Recognition of a (2Fe-2S) Ferredoxin Domain-Containing Protein by a Nanobody

The starting design is a nanobody (VHH) of 122 residues, with no reliably defined position against its target, a (2Fe-2S) ferredoxin domain-containing protein from Bacteroidota. All structures and outcomes described here come from a structural model, and are plausible predictions that no experiment has verified.

Target sequence: MNIKVCVGSSCHLKGSYDVIEVFKEILKKYDVEDLVDLQASFCLGFCSQGVTVKADDLDEPTVKQIGKDELFIHNVNKDNAEELFAKEIYPLLNLK

Starting nanobody sequence: QVQLQESGGGLVQAGGSLRLSCAKSGRRPPPLNMGWFRQAPGKEREFVAAIRLIDGSTNYADSVKGRFTILRDKGMNTAYLQMNSLEPEDTAVYYCAASRNYEAGEEEFNFWGQGTQVTVSS

Here is the predicted structure of the unmutated complex.
Amino acid sequence: MNIKVCVGSSCHLKGSYDVIEVFKEILKKYDVEDLVDLQASFCLGFCSQGVTVKADDLDEPTVKQIGKDELFIHNVNKDNAEELFAKEIYPLLNLK
Amino acid sequence: QVQLQESGGGLVQAGGSLRLSCAKSGRRPPPLNMGWFRQAPGKEREFVAAIRLIDGSTNYADSVKGRFTILRDKGMNTAYLQMNSLEPEDTAVYYCAASRNYEAGEEEFNFWGQGTQVTVSS
Repeated sequence: MNIKVCVGSSCHLKGSYDVIEVFKEILKKYDVEDLVDLQASFCLGFCSQGVTVKADDLDEPTVKQIGKDELFIHNVNKDNAEELFAKEIYPLLNLK
Repeated sequence: QVQLQESGGGLVQAGGSLRLSCAKSGRRPPPLNMGWFRQAPGKEREFVAAIRLIDGSTNYADSVKGRFTILRDKGMNTAYLQMNSLEPEDTAVYYCAASRNYEAGEEEFNFWGQGTQVTVSS
């Protein structure tokens, strides 16, 4: 699985790096660093919606179950990142 | 999947204290919630306590509130139940339980240990 944090050139750039650092800590806490490749990526058109996080490279059983091969999460910040990860991303790792 | 092993049960006098431990093993990912249930002879299994491993928030049955404390280790692998001021009515088999669901009410616990006997003598 890939987790991509949008680092767009707009007003959210500093917030994006805070989210990347928080995700590094989350992946260690949940013992999933070896299952997840954390990356920075550009996500055009999301400047006004806060930091966007994308999960992709999902396994085939997960894609079939949820009916899509990628997931977008908007308005991510250091204060909500762990709850959004546990709610939206972590179950995708558990479906195996 | 998540595998759970209880320890710390035994015989204790009324008014005494006992600490139960529950260790998670097996394949990851770790659970998001851990808890304790108990079953006395001839009774239905009842909820005792639960903890969210994300933020450490706790929930207790009214019958144990103020006497029992659920704790977690700094990782996501171990929960403890500190039982103080034990009464004969606390005599039961105590089960550790876990959930991988983000939201877990009492009915959402899907992984269970084998149970450990706690006996409180008068």

Residues are numbered sequentially along each chain, not by an antibody convention. Each candidate is made from, and compared with, the best design so far, called the incumbent.

Candidate 1. P30V replaces a proline in the binder's CDR1, which has no assignable contacts while the design lacks a settled position. Upon this replacement, the complex is predicted to form far more readily. Val30 rests against target Tyr30, and its backbone hydrogen-bonds to target Tyr90. Proline has no amide hydrogen and restricts the backbone, so removing it may let the loop make this bond while presenting a nonpolar side chain to the tyrosine ring. P30V is carried forward.

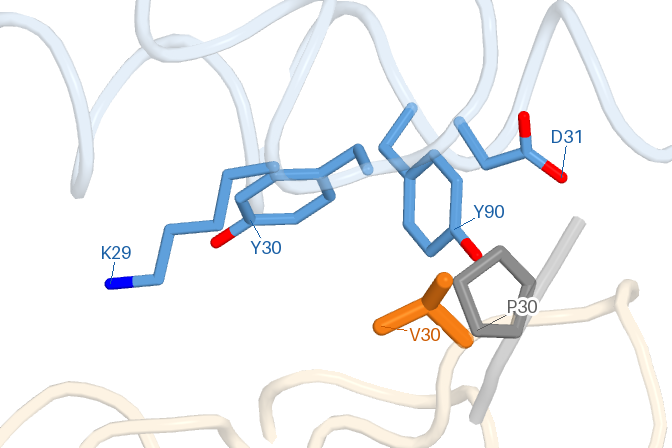
P30V near target Lys29, Tyr30, Asp31 and Tyr90, with the old side chain in gray, the new one in orange and target residues in blue. Throughout, dashed lines are the polar contacts of just the one model drawn; the text follows the consensus of the predictions, so the two can differ.

Candidate 2. V30P/Y102W alters Val30, the partner of both target tyrosines, and CDR3 Tyr102, which hydrogen-bonds to target Glu83 and lies against Glu83, Ala86 and Lys87. In summary, the prediction is a large setback. The binder again has no well-defined placement. Restoring the proline could account for this by itself, so little can be concluded about tryptophan at 102.

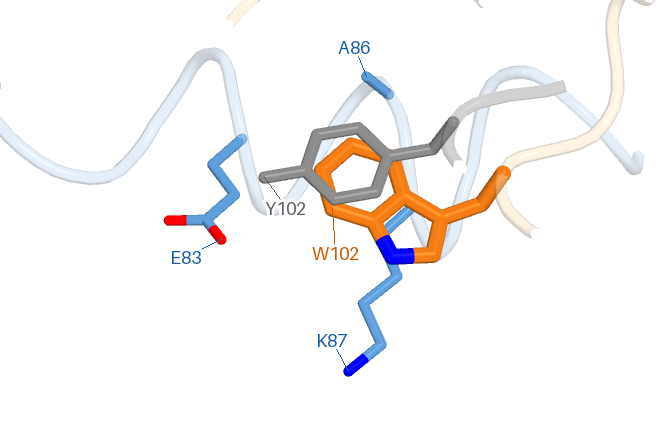
Y102W beside target Glu83, Ala86 and Lys87.

Candidate 3. R28Y/R100K replaces two binder arginines. Arg28, in CDR1, forms salt bridges with target Asp31 and Asp34, leans on Asp31 and hydrogen-bonds to its backbone; Arg100, in CDR3, only grazes target Tyr90 and Pro91. With this pair included, the binder is expected to underperform the incumbent. Tyr28 keeps the backbone bond and contacts target Asp31, Val32 and Leu95, while Lys100 brushes Leu95. Binder Arg27 moves in to engage Asp31 and form a salt bridge with Asp34. That apparently does not make up for the charge lost at 28, although the two replacements cannot be separated.

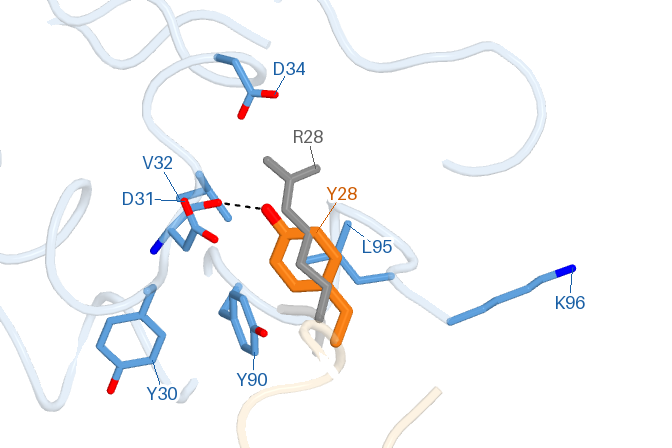
R28Y with surrounding target residues, including Asp31, Val32, Asp34 and Leu95.

Candidate 4. R27T/R28H changes binder Arg27, which is in marginal contact with target Asp31, and Arg28, which bridges Asp31 and Asp34. The resulting binder is a weaker predicted hit than the incumbent. Thr27 remains peripheral. His28 lies against Asp31 and hydrogen-bonds to its side chain and backbone, but both salt bridges are gone. A shorter, mostly neutral histidine probably suits the acidic patch less well, and no arginine remains at 27 to compensate.

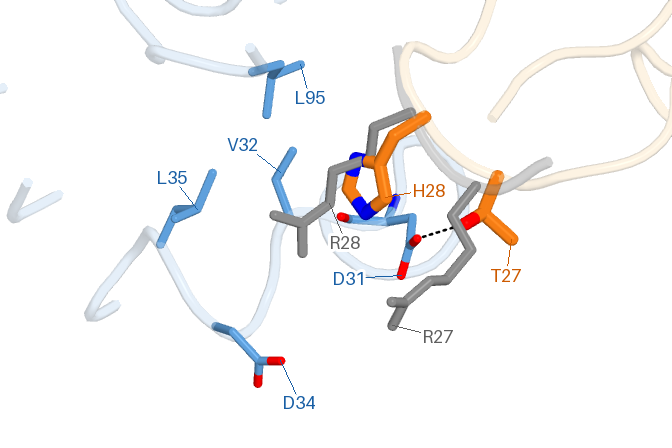
R27T/R28H near target Asp31, Val32, Asp34 and Leu35.

Candidate 5. I54L exchanges a CDR2 isoleucine, resting on target Glu82, for its isomer. Upon this replacement, the modelled complex forms about as readily as before. Leu54 touches both Glu82 and Glu83. Either side chain can presumably cover the nonpolar stems of the glutamates, and the added contact brings no evident benefit. The incumbent keeps Ile54.

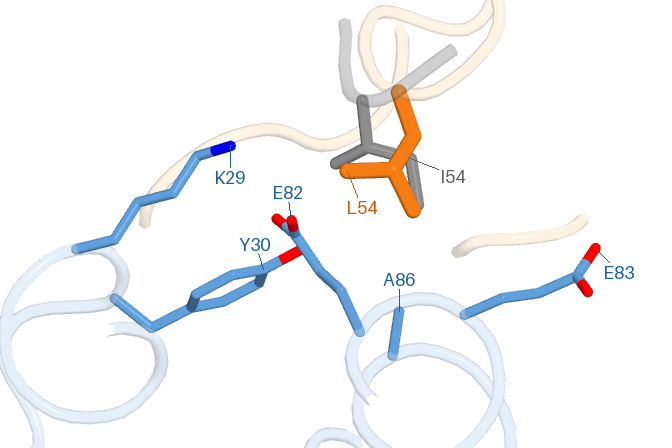
I54L near target Glu82, Glu83 and Ala86.

Candidate 6. V30S puts a small polar residue in place of the binder valine that meets target Tyr30 and Tyr90. The computed result is a setback. Ser30 preserves both interactions and adds a hydrogen bond to the backbone of target Tyr30, while binder Arg28 loses its close fit against Asp31. Nonpolar surface at this position appears to be worth more than an extra hydrogen bond, which must compete with water.

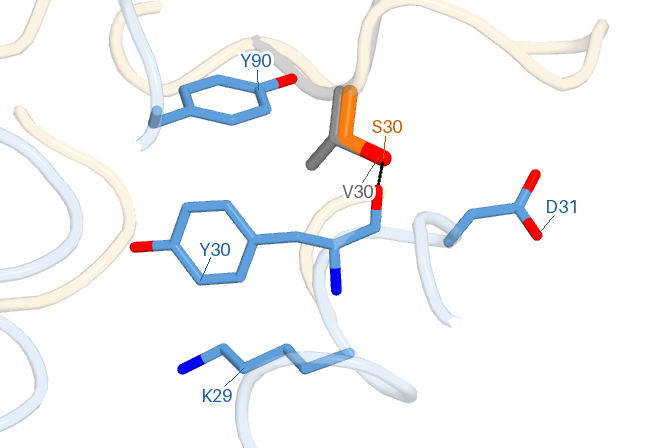
V30S near target Lys29, Tyr30, Asp31 and Tyr90.

Candidate 7. R28N replaces only binder Arg28, with its salt bridges to target Asp31 and Asp34 and its bond to the Asp31 backbone. As long as this replacement is present, the binder is predicted to fall far behind the incumbent. Asn28 merely skims target Tyr30, Asp31 and Leu95. This single change establishes the importance of position 28 in the model, and suggests that polarity is not enough without arginine's reach and positive charge.

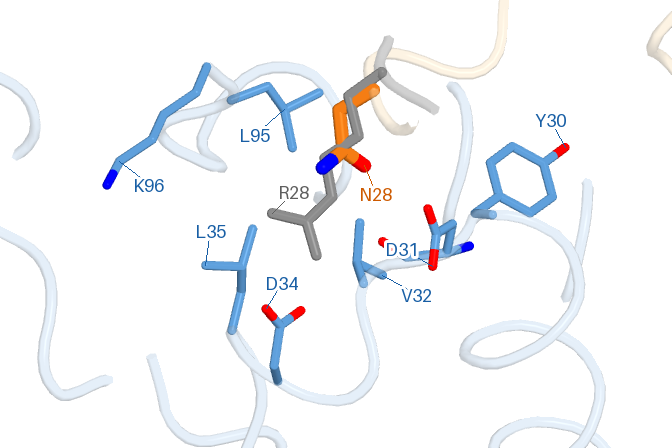
R28N with nearby target residues, including Tyr30, Asp31, Asp34 and Leu95.

Candidate 8. R28S/R100Q removes binder Arg28 from the two target aspartates and Arg100 from its loose position near target Tyr90 and Pro91. This binder is a much weaker predicted hit than the incumbent. Ser28 makes no lasting contact, and Gln100 just reaches target Asn94. The loss resembles that of R28N and plausibly has the same cause, though a contribution from position 100 cannot be excluded.

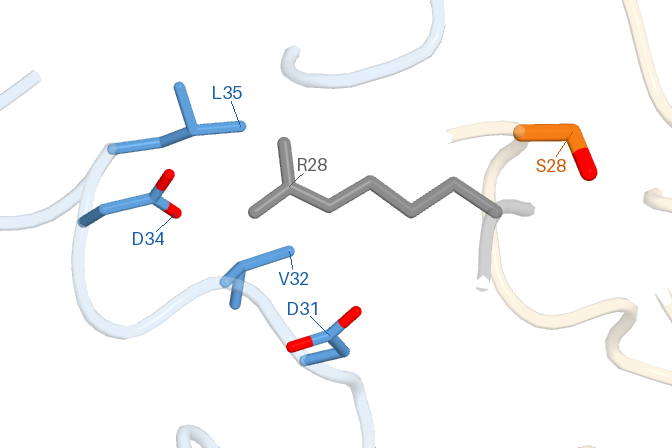
R28S near target Asp31, Val32, Asp34 and Leu35.

Candidate 9. P29M/V30D alters binder Pro29, which lightly touches target Tyr90, and Val30, which engages target Tyr30 and Tyr90. Upon these replacements, the complex is predicted to form far less readily. The model can no longer place the binder with confidence. Aspartate would bring a negative charge against an aromatic ring and close to target Asp31, while methionine may loosen the loop. Either change could be responsible.

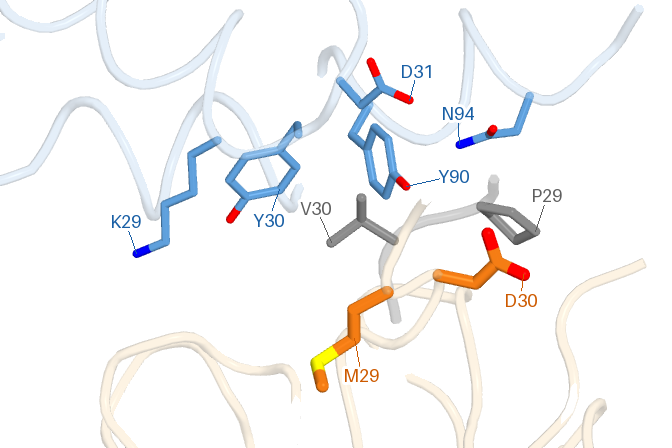
P29M/V30D laid onto the earlier design's pose, near target Tyr30, Asp31, Tyr90 and Asn94.

Candidate 10. L32F enlarges the binder's CDR1 leucine that sits against target Tyr30 and Tyr90. The prediction amounts to a large setback. No dependable binding position survives. Since both side chains are hydrophobic, shape is the likely explanation: the space by the two tyrosines seems to admit a leucine but not a larger, rigid ring.

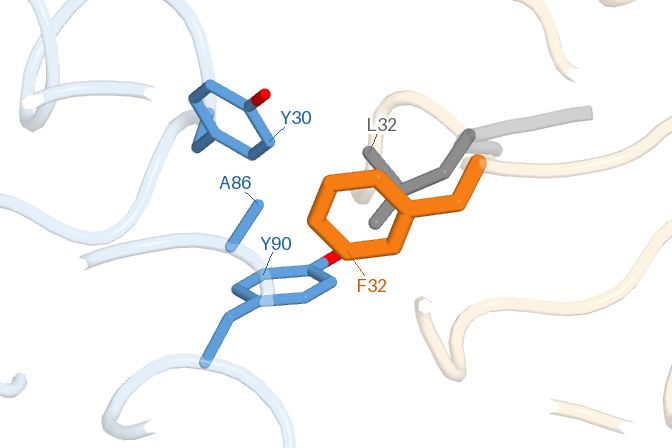
L32F beside target Tyr30, Ala86 and Tyr90.

Candidate 11. S99I/R100P changes two CDR3 residues: Ser99, which has no persistent target contact, and Arg100, at the fringe of target Tyr90 and Pro91. Carrying both, the binder is expected to trail the incumbent. Ile99 stays out of contact and Pro100 grazes Tyr90. Elsewhere, binder Pro29 settles on target Leu95, Arg52 forms a salt bridge with target Glu83, and the Leu53 backbone bonds to target Lys29. These gains do not explain the decline, which might reflect strain in CDR3.

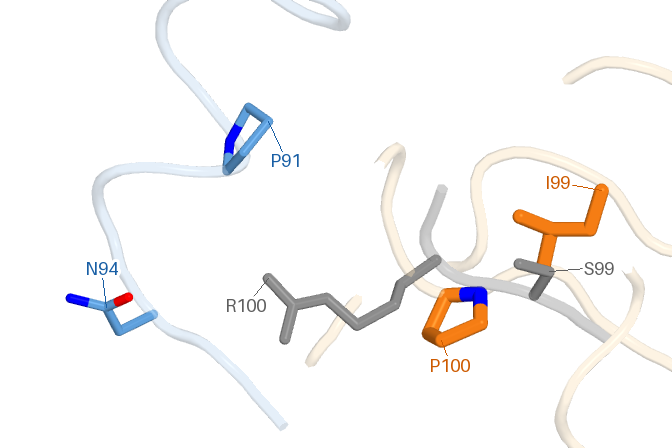
S99I/R100P near target Pro91 and Asn94.

Candidate 12. S57R replaces a CDR2 serine that has no regular partner on the target. This binder is a stronger predicted hit than the incumbent. Arg57 has no regular partner either, so direct contacts do not account for the gain. Long-range attraction to the target's acidic residues is one possibility, and an effect on the loop is another. S57R is carried forward.

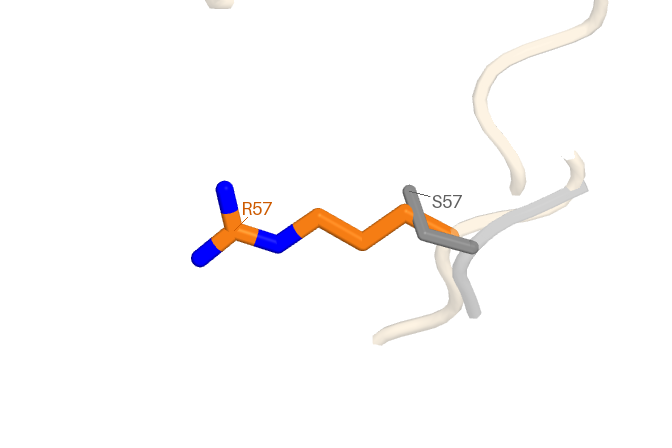
S57R, with no target residue close enough to be drawn.

Candidate 13. P31F/I54L changes binder Pro31, a CDR1 residue without sustained target contact, and Ile54, which rests on target Glu82. Upon these replacements, the complex is predicted to form more readily. Phe31 also stays off the target, and Leu54 keeps the Glu82 contact, so the interface offers no clear explanation. The earlier neutrality of I54L hints at an effect of position 31 on loop shape, but P31F is not tested alone. Both replacements are carried forward.

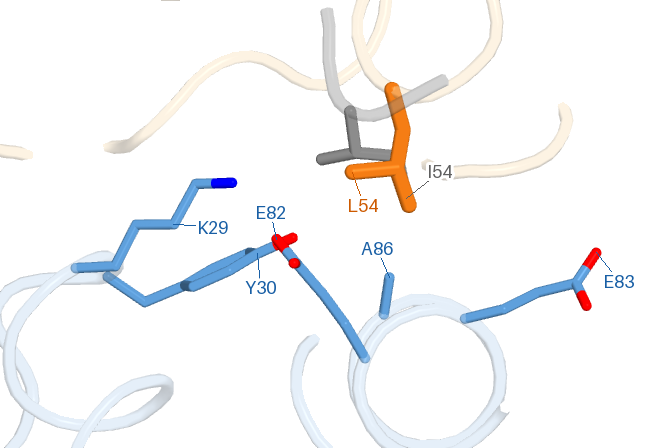
I54L near target Glu82, Glu83 and Ala86.

Candidate 14. Y102D replaces the binder tyrosine that hydrogen-bonds to target Glu83 and lies along Glu83, Ala86 and Lys87. The modelled outcome is a setback. Asp102 gives up these contacts and places its negative charge near Glu83. Binder Asp55 also comes close to that glutamate, and a new salt bridge to it from binder Arg52 is not enough to compensate. Repulsion and the loss of the ring's broad surface probably both contribute.

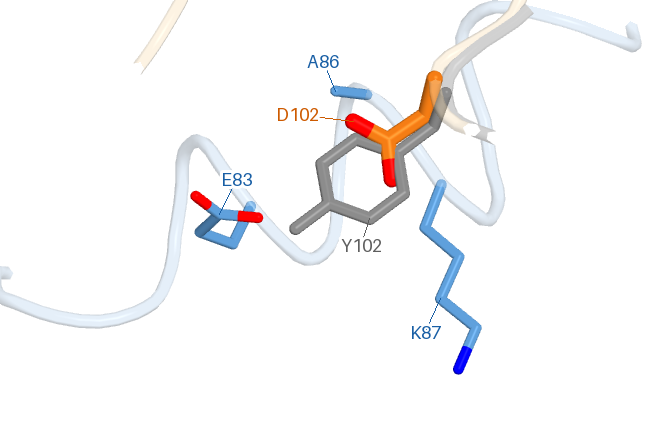
Y102D beside target Glu83, Ala86 and Lys87.

Candidate 15. V30F/R100I alters binder Val30, still engaged with target Tyr30 and Tyr90, and Arg100, which in the present incumbent hydrogen-bonds to the backbones of target Tyr90 and Leu93 and lies against Tyr90 and Leu95. With this pair included, the binder is predicted to outbind the incumbent. Phe30 keeps the backbone bond to Tyr90 and covers target Lys29 as well as Tyr30. Of the arginine's contacts, Ile100 retains only Leu95, and binder Leu54 now also reaches target Glu83. Better nonpolar contact may outweigh the lost hydrogen bonds, though neither replacement can be credited alone. Both are carried forward.

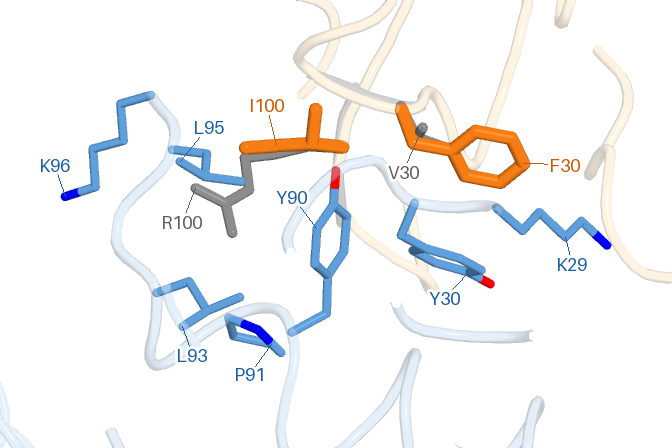
V30F/R100I near target Lys29, Tyr30, Tyr90, Leu93 and Leu95.

Candidate 16. R28N/L54Q replaces binder Arg28, the partner of target Asp31 and Asp34, and Leu54, which lies over target Glu82 and Glu83. This binder is a far weaker predicted hit than the incumbent. Gln54 maintains contact with both glutamates, whereas Asn28 only brushes target Tyr30 and Asp31. R28N alone causes a similar loss in candidate 7, making the missing salt bridges the likelier cause and leaving the effect of glutamine uncertain.

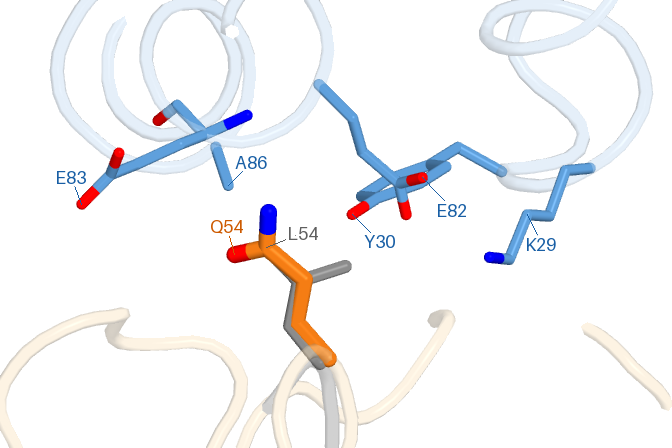
L54Q near target Glu82, Glu83 and Ala86.

Candidate 17. P29F/F30L changes binder Pro29, now resting on target Leu95, and Phe30, which covers target Lys29 and Tyr30 and bonds to Tyr90. Upon these replacements, the complex is expected to form much less readily. Phe29 touches Tyr90 and Leu95, and Leu30 keeps the same partners as its predecessor. Binder Arg27, however, loses the hydrogen bond to the target's Lys28 backbone that it makes in the incumbent, along with its salt bridge and close contact with Asp31. The pair may shift CDR1 enough to displace this arginine.

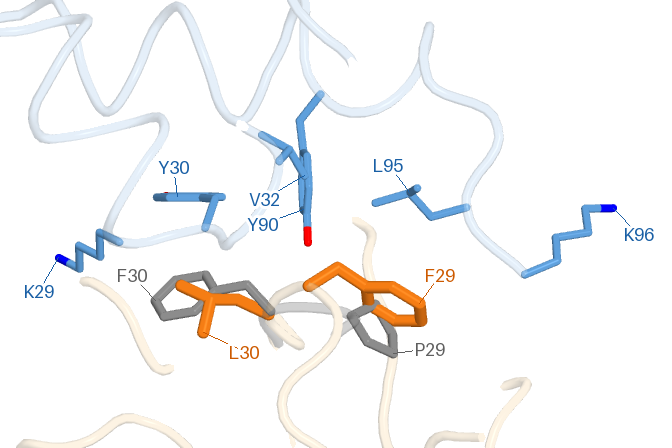
P29F/F30L near target Lys29, Tyr30, Tyr90 and Leu95.

Candidate 18. F30Y adds a hydroxyl to binder Phe30, which lies against target Lys29 and Tyr30 and bonds through its backbone to Tyr90. In summary, the predicted change is neutral. The new tyrosine reproduces all of these contacts, and its hydroxyl finds no partner. The ring appears to supply what matters, and the incumbent keeps Phe30.

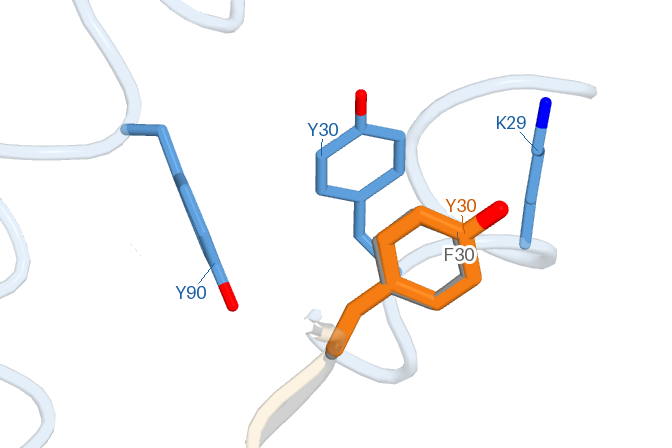
F30Y near target Lys29, Tyr30 and Tyr90.

The best design overall is candidate 15, which differs from the start by P30F/P31F/I54L/S57R/R100I. It is predicted to bind far better than the starting nanobody, with a confidently modelled interface.

Final nanobody sequence: QVQLQESGGGLVQAGGSLRLSCAKSGRRPFFLNMGWFRQAPGKEREFVAAIRLLDGRTNYADSVKGRFTILRDKGMNTAYLQMNSLEPEDTAVYYCAASINYEAGEEEFNFWGQGTQVTVSS

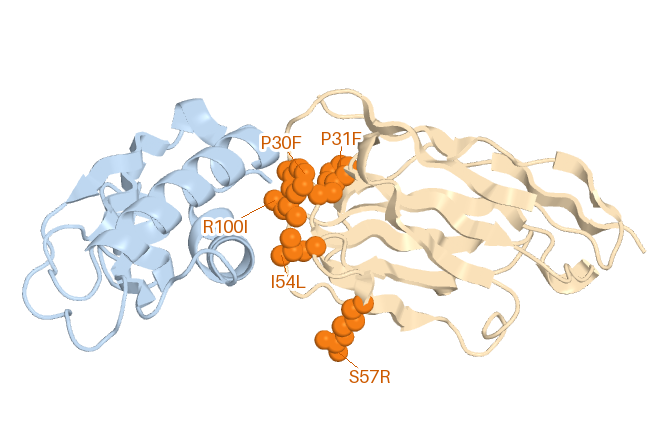
The whole final complex, with the target in pale blue, the binder in pale orange and the side chains that differ from the start as orange spheres.

The predictions favor a binder whose CDR1 pairs positive charge with a closely fitted nonpolar surface. Arginine at binder position 28 spans target Asp31 and Asp34 in the loop and helix, supported by Arg27, and every candidate lacking it fares worse. Position 30 favors a hydrophobic side chain against target Tyr30 and a backbone able to bond to Tyr90. Valine serves, and phenylalanine and tyrosine perform alike in the final context. Leucine suits position 32, among target Tyr30, Ala86 and Tyr90. Pro29 is best retained, although it is never replaced alone.

Outside CDR1, the predictions favor tyrosine at 102 along the target helix bearing Glu83, Ala86 and Lys87, and leucine or isoleucine at 54 by Glu82. Binder Ile100 and Phe111 complete the interface against target Leu95 and Lys96, while Arg57 helps without a direct contact. The changes to avoid are proline or a small polar residue at 30, a bulky ring at 32, loss of the charge at 28, and an acidic side chain facing target Glu83.